# Mutating a minibinder against an Enterobacterales chaperone

The starting design is a 64-residue minibinder with two helices and two strands. Its first strand lies alongside a strand of the target, a chaperone protein from Enterobacterales. All structures and binding outcomes described here are computed predictions, and none has been measured in an experiment.

Target sequence: MISREENINFNSVLCLYEALGLDPLHEPAVLINDDLEIYFDEAFEGLEMSCPLIVLPDNSERLQTILSINYASPVTLAVDAERSVLLALYRLPAQSSEEEMLAGLSLFVESVEQLLQEPALRPA

Starting binder: MTRPELIAERIELYRTRGRERPFALAYDSELGLWFTFDADADDVQPFTTEGLLEHLRARREARQ

Predicted complex (target, then binder):
Amino acid sequence: MISREENINFNSVLCLYEALGLDPLHEPAVLINDDLEIYFDEAFEGLEMSCPLIVLPDNSERLQTILSINYASPVTLAVDAERSVLLALYRLPAQSSEEEMLAGLSLFVESVEQLLQEPALRPA
Amino acid sequence: MTRPELIAERIELYRTRGRERPFALAYDSELGLWFTFDADADDVQPFTTEGLLEHLRARREARQ
């Protein structure tokens, strides 16, 4: 669809929370299998999803493998500022519709589940 | 377990979880369903992804 379109150009996190009747103070916002926690944040007029995965490995070969996995991944693997946690990230533009935000969330959840099948992303 | 029994089990799981630490949504990959939590009603409802999208639209329209 490319004709005239009225996209939601506002705070994507607030729009999602309001549509679902959710209190923005509730964190985490989304759970995966009562196990992983997804957090939402605004990043330069867009929606950012993040999910802590594992304690950051200190093995150089393992980290290089993680970079290779990231290359092919639809979501980004990153480290937090303290370099303690490896997490998944996904960002949507500020002008995403509610349908696009939910599709993006669904993709993020599926990607996280697939990433955790990788041996380099398991604790053992 | 049958699918209805699994759904009932997950509803209770997420109700218990939400009482302890509130959340907005939970996705269950085995069932392919989203579960919402309403703390005021102590209520958990399952949705397909399409159903959740429809729920979002209805809530938005109701606030206009």

Binder residues Ala24, Leu25 and Tyr27 form backbone hydrogen bonds with the target's Ala29, Leu31 and Asn33. On one side of this pairing, the binder's first helix and following loop bring Arg17 and Arg21 to an acidic patch, target Asp34 and Glu37. On the other, Trp34 of the second strand and leucines of the second helix rest against a mostly nonpolar surface that includes target Leu20, Leu102, Leu105 and Val109.

Every mutation below is made in the binder. Each design is built from, and compared with, the best one so far, called the current lead.

## Design 1: Pro4 to Ala

What happens when Pro4, early in the first helix, becomes Ala?

Result: The mutation is predicted to be neutral. Neither residue keeps a contact with the target, and the starting design remains the current lead.

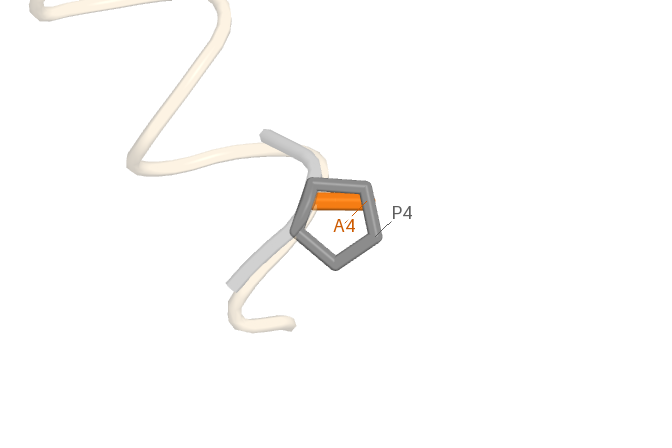
Pro4 to Ala, with the old side chain gray and the new one orange; target residues, blue in close-ups, are here too distant to be drawn. In every panel, a dashed line is a polar contact in that particular model; some don't hold up in repeat predictions, and the text doesn't count them.

## Design 2: Gly32 to Arg and Thr49 to Phe

How does the binder fare with Arg at position 32 in the second strand and Phe at position 49 in the second helix?

Result: Computed binding goes up, and both mutations enter the current lead. Thr49 only grazes target Leu102, whereas Phe49 lies against target Ser106. Position 32 has no lasting contact before or after. Elsewhere, binder Tyr14 gains a hydrogen bond to the backbone of target Asp34, while binder Trp34, Leu52 and Arg57 lose contacts. The ring may cover the target helix better, but the two mutations are not tested separately.

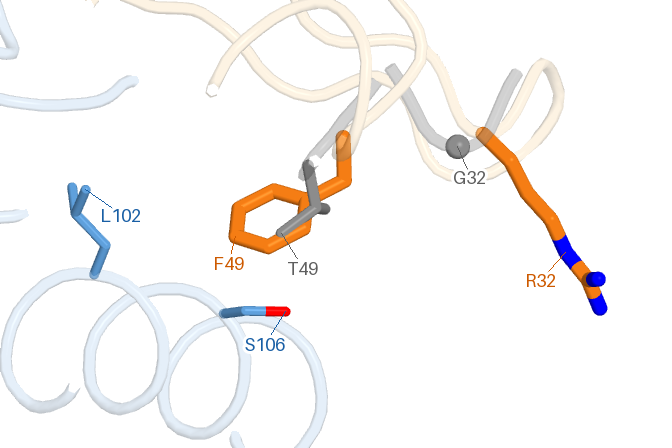
Thr49 to Phe and Gly32 to Arg, with target Leu102 and Ser106.

## Design 3: Ser29 to Arg and Trp34 to Phe

What follows when loop residue Ser29 becomes Arg and strand residue Trp34 becomes Phe?

Result: Predicted binding is greatly reduced, so the pair is dropped. In the current lead, Ser29 hydrogen-bonds to target Asn33 and Glu113, and Trp34 covers target Leu105 and Val109. The mutant cannot be placed reliably on the target, leaving its contacts unknown. Crowding by Arg or lost coverage from the smaller ring could be responsible.

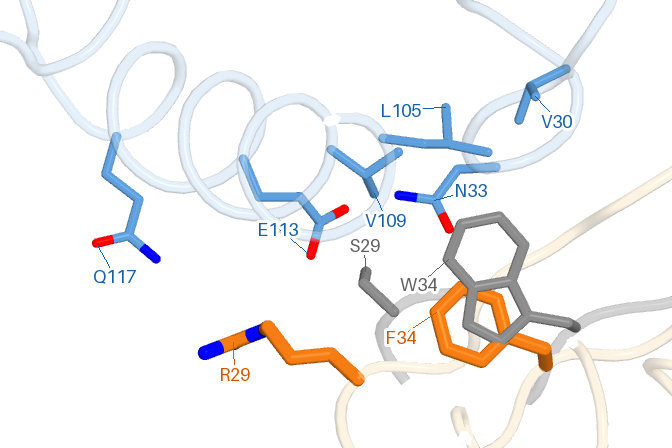
Ser29 to Arg and Trp34 to Phe, laid onto the earlier design's pose, with target Asn33, Leu105, Val109 and Glu113.

## Design 4: Phe49 to Ala

What is the effect of Ala in place of Phe49?

Result: Predicted affinity is lower, and Phe49 stays. Ala loses the contact with target Ser106 and finds no other, although binder Arg60 now meets target Glu98. This single mutation suggests that position 49 needs enough bulk to reach the target helix.

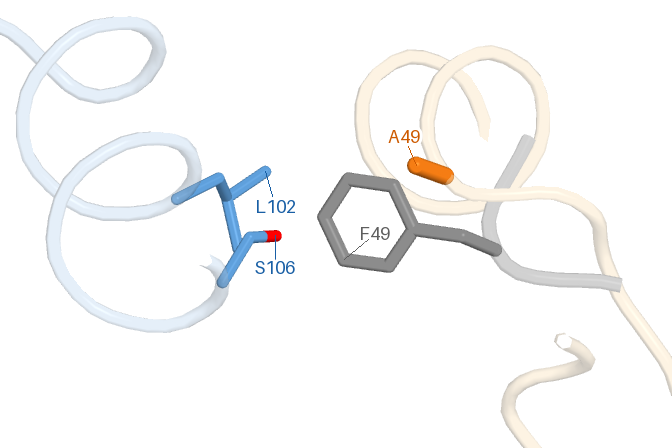
Phe49 to Ala, with target Leu102 and Ser106.

## Design 5: Leu13 to Tyr

How does Tyr compare with Leu at position 13 of the first helix?

Result: Predicted binding is essentially unchanged, and Leu13 is retained. Both side chains lean on target Asp34, and Tyr adds a hydrogen bond to it. Neighbouring binder Tyr14 loses its own hold on that residue, so gain and loss may cancel.

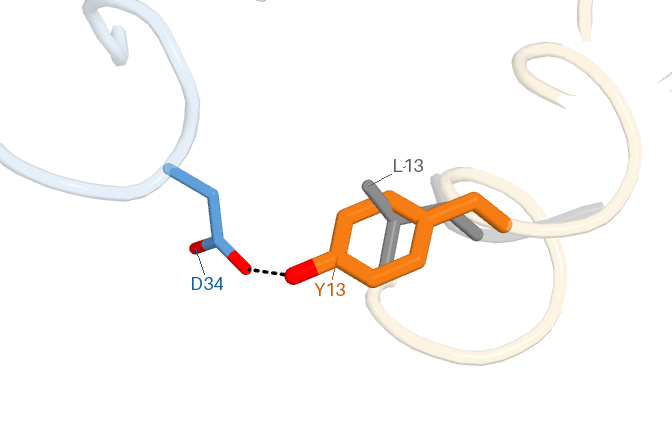
Leu13 to Tyr, with target Asp34.

## Design 6: Tyr14 to Lys and Leu25 to Ile

What if Tyr14 in the first helix becomes Lys and Leu25 in the first strand becomes Ile?

Result: The calculation disfavors the pair, which is not kept. Lys14 forms a salt bridge with target Asp34, but gives up Tyr's hydrogen bond to that residue's backbone and its contact with target Leu31. Ile25 preserves the strand pairing and still meets target Leu20, while trading target Val30 for Leu22. The binder shifts, and its Arg21 loses a salt bridge to target Glu37. Either mutation could account for the decline.

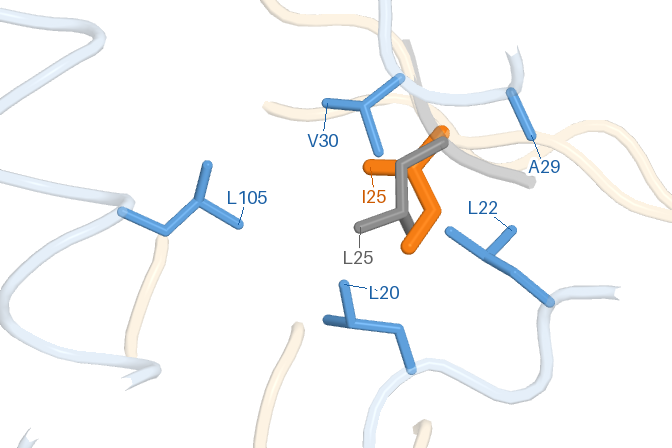
Leu25 to Ile, with target Leu20, Leu22, Ala29 and Val30.

## Design 7: Leu13 to Phe and Tyr14 to Phe

What does Phe at both of these first-helix positions do?

Result: Computed binding goes down, and the current lead stands. Phe13 touches target Asp34 as Leu does, but Phe14 loses Tyr's contacts with target Leu31 and Asp34, including the hydrogen bond. The missing hydroxyl is a plausible cause, though Phe13 may contribute.

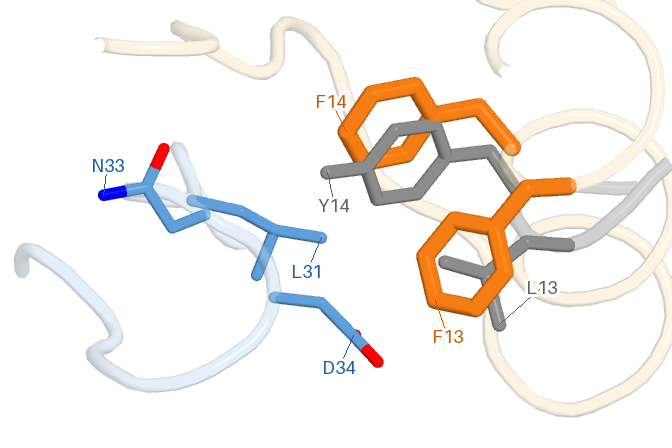
Tyr14 to Phe and Leu13 to Phe, with target Leu31, Asn33 and Asp34.

## Design 8: Leu56 to Lys

How does the design respond when Leu56 in the second helix becomes Lys?

Result: The mutation is predicted to be deleterious and is left behind. Leu56 sits against target Leu20, and Lys reaches both Leu20 and Ala19 of the target. Since contact persists, the cost may come from placing a charge beside nonpolar side chains.

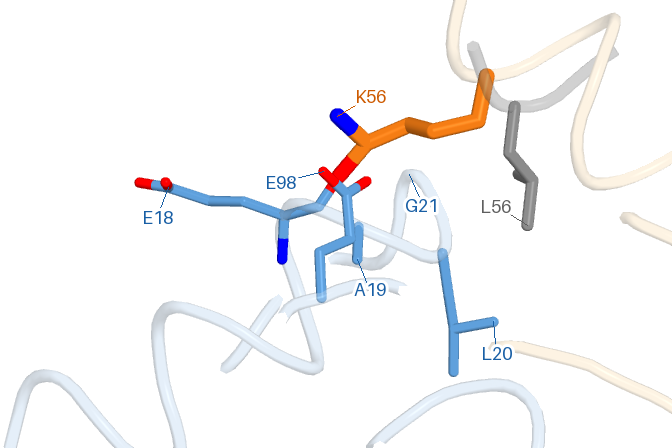
Leu56 to Lys, with target Ala19, Leu20 and Gly21.

## Design 9: Arg17 to Ala

What happens with Ala instead of Arg17 in the first helix?

Result: Predicted binding is reduced, so Arg17 remains. Arg lies along target Leu31 and forms salt bridges with target Asp34 and Glu37, while Ala merely brushes Asp34. Binder Tyr14 also loses its hydrogen bond. A long, positive side chain appears to suit this acidic patch.

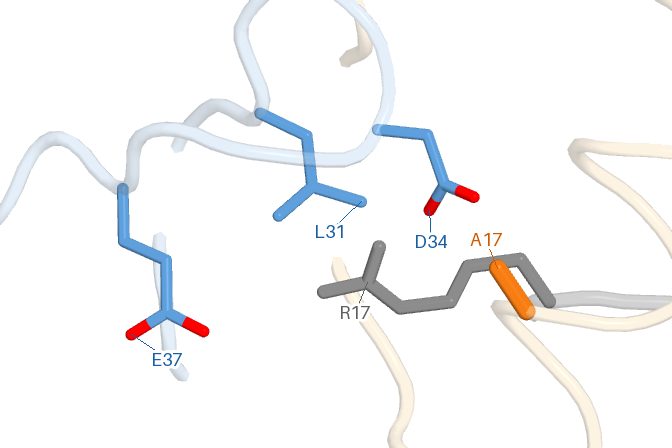
Arg17 to Ala, with target Leu31, Asp34 and Glu37.

## Design 10: Arg60 to His

What comes of changing Arg60, late in the second helix, to His?

Result: Predicted affinity is lower with His, and Arg60 is kept. Its salt bridge to target Glu98 gives way to a marginal contact, probably because His is shorter and mostly uncharged.

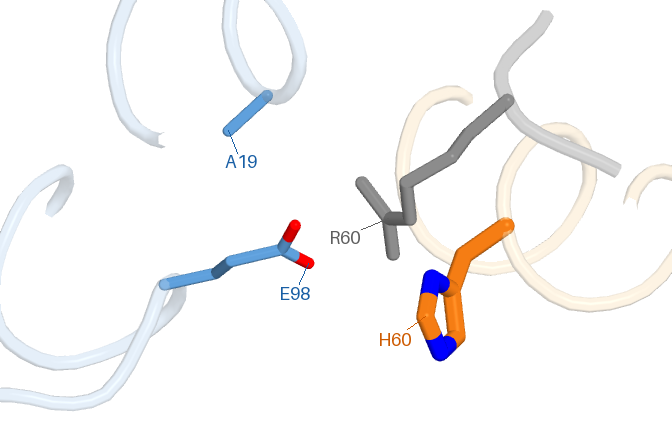
Arg60 to His, with target Ala19 and Glu98.

## Design 11: Ala26 to Tyr

What is the effect of Tyr in place of Ala26 in the first strand?

Result: Computed binding goes up sharply, making this design the current lead. Ala hardly reaches target Leu31, whereas Tyr rests against it. The binder shifts: its Arg32 forms a salt bridge with target Glu113, and its Tyr14 meets target Asn33. In exchange, binder Phe23 leaves target Leu31, and the hydrogen bonds from binder Tyr14 to target Asp34 and from binder Ser29 to target Glu113 disappear. The ring probably helps by burying nonpolar surface across the paired strands, and the new pose may add to the gain.

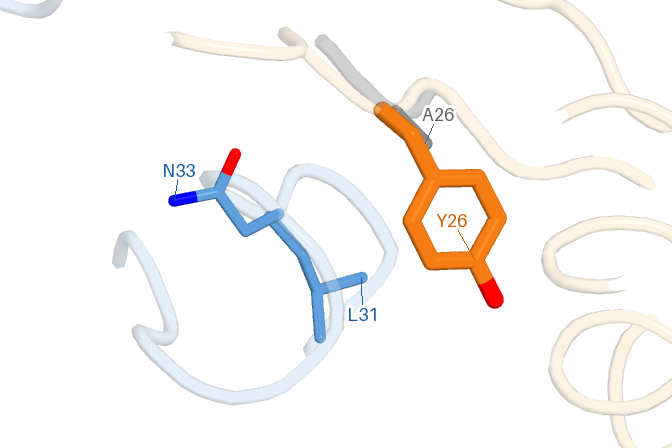
Ala26 to Tyr, with target Leu31 and Asn33.

## Design 12: Arg32 to His and Phe49 to Thr

How does the binder fare with His at position 32 and the original Thr at position 49?

Result: The pair is disfavored by the calculation and discarded. His32 loses Arg's salt bridge to target Glu113. Thr49 still touches target Leu102 but, unlike Phe, misses Ser106. The pose also moves, and binder Trp34 parts from target Val30. Lost charge pairing and lost bulk are both plausible causes.

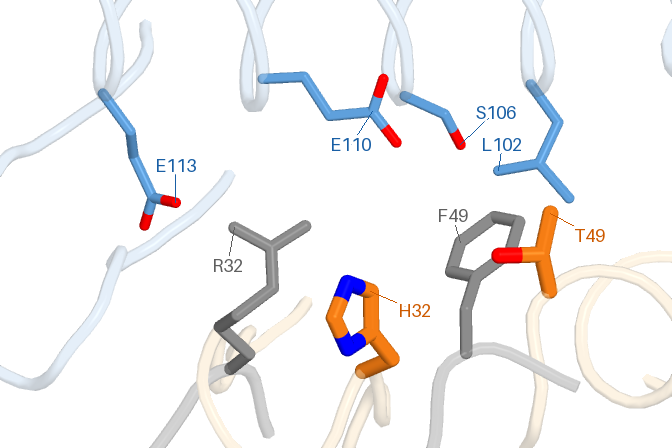
Phe49 to Thr and Arg32 to His, with target Leu102, Ser106 and Glu113.

## Design 13: Glu20 to Leu and Ala24 to Phe

What if Glu20 in the first helix becomes Leu and Ala24 in the first strand becomes Phe?

Result: Predicted affinity is much lower, and neither mutation is kept. Binder position 20 has no stable target contact in either form. Ala24 skims target Ala29, while Phe24 presses on both Ala29 and Leu31; binder Tyr14 loses target Asn33. These contacts do not explain so large a drop.

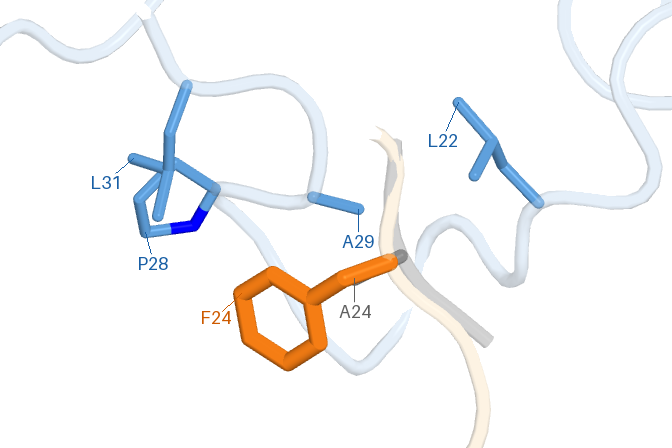
Ala24 to Phe, with target Leu22, Pro28, Ala29 and Leu31.

## Design 14: Pro22 to Tyr and Leu25 to Trp

What follows when loop residue Pro22 becomes Tyr and strand residue Leu25 becomes Trp?

Result: Together they are predicted to be strongly deleterious, leaving the current lead in place. Tyr22 gains a contact with target His26. Trp25 keeps Leu's strand pairing and contacts with target Leu20 and Leu22, and adds a hydrogen bond to the Leu20 backbone. Binder Tyr14 and Arg32 lose close contact with target Asn33 and Glu113, respectively. The contacts leave the size of the loss unexplained, though Pro may shape the loop or Trp may be too bulky.

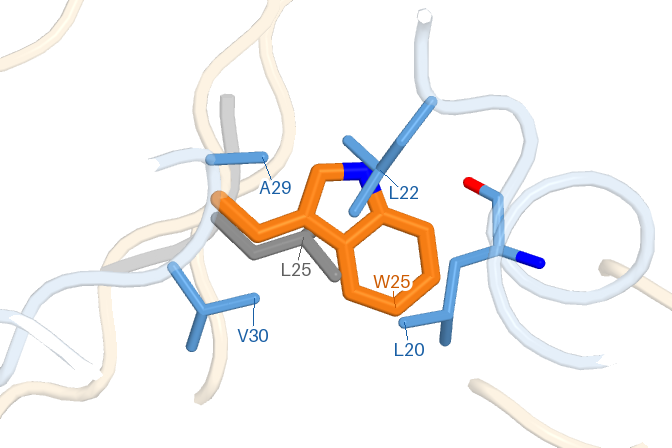
Leu25 to Trp, with target Leu20, Leu22, Ala29 and Val30.

## Design 15: Arg17 to Thr

How does Thr compare with Arg at position 17?

Result: Computed binding goes down steeply, and Arg17 stays. In the current lead, Arg lies against target Asp34 and forms a salt bridge with it, whereas Thr has no lasting target contact. Like Ala, Thr lacks both reach and charge, which probably explains why each falls short.

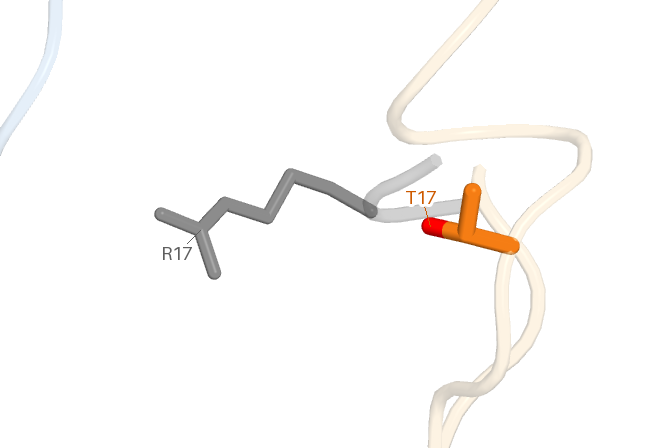
Arg17 to Thr, with the old binder laid onto the new pose and no target residue near enough to be drawn.

## Design 16: Phe23 to Asn

What happens when Phe23, in the loop before the first strand, becomes Asn?

Result: Predicted binding is improved, and Asn23 joins the current lead. Phe only grazes target Leu22 and Ala29. Asn hydrogen-bonds to the backbone of target Asp23 and His26, nestles against target Asp23 and Pro28, and pairs its own backbone with target Ala29. Binder Phe49 also gains target Leu20, while binder Tyr14 loses target Asn33. A small amide seems to suit this target loop because it can satisfy backbone groups that a phenyl ring cannot.

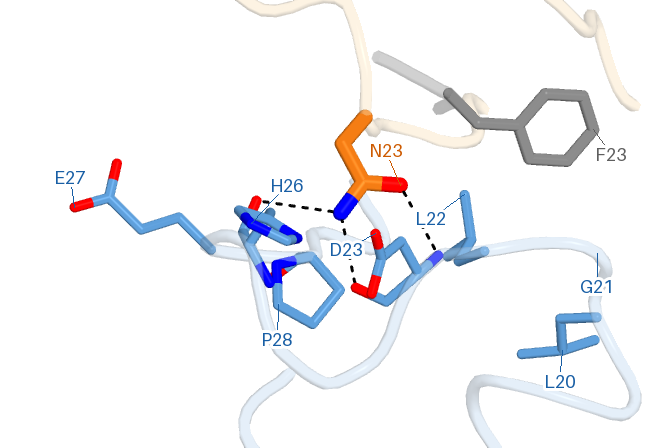
Phe23 to Asn, with target Leu22, Asp23, His26 and Pro28.

## Design 17: Glu30 to Leu

What does Leu do in place of Glu30, in the loop between the strands?

Result: Predicted affinity is about the same, and Glu30 is retained. Either residue makes only glancing contact with target Asn33, which may be why the change in chemistry matters little.

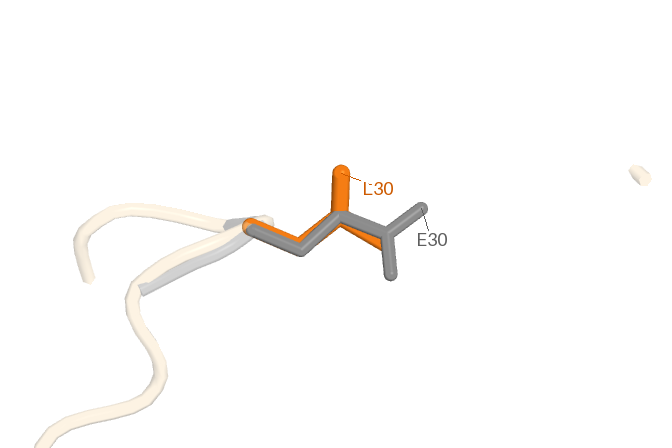
Glu30 to Leu, with no target residue near enough to be drawn.

## The final design

Design 16 is the best overall, with predicted binding far above that of the start and a confidently modelled interface. It carries Phe23 to Asn, Ala26 to Tyr, Gly32 to Arg and Thr49 to Phe.

Final binder: MTRPELIAERIELYRTRGRERPNALYYDSELRLWFTFDADADDVQPFTFEGLLEHLRARREARQ

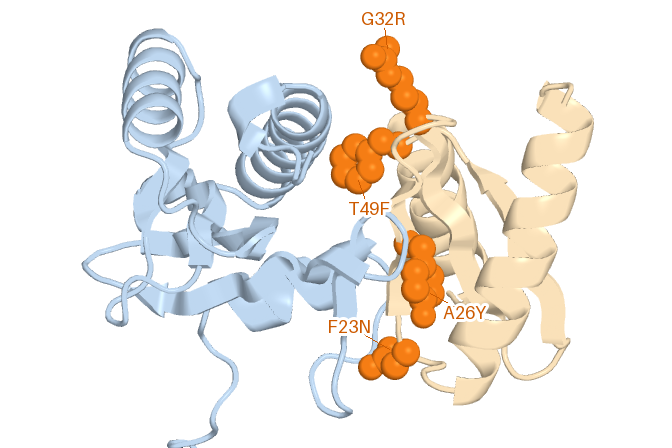
The final complex, with the target pale blue, the binder pale orange and the side chains that differ from the start as orange spheres.

## What this target wants from a binder

The predictions favor a binder strand paired with the target backbone from Ala29 to Asn33. Along it, they favor Asn at binder position 23 to bond with the adjoining target loop, and an aromatic Tyr at 26 to cover target Leu31.

At the acidic patch, they favor a long, positive Arg at binder position 17. Binder Arg21 and Arg32 also pair with target Glu37 and Glu113, and Arg is preferred to His at 60, although its salt bridge is not part of the final interface. On the target helices, the preference is for nonpolar bulk: binder Phe49 against target Leu102, Leu105 and Ser106, and binder Leu56 against target Leu20. Binder Tyr14, Ala24, Leu25, Ser29 and Trp34 also look worth keeping, though each is replaced only in a double mutation.

The calculations disfavor short, uncharged residues at binder position 17, a small residue at 49 and Lys at 56. Extra contact alone is a poor guide, since the designs with large rings at 24, or at 22 and 25, gain contacts there yet have much lower predicted affinity.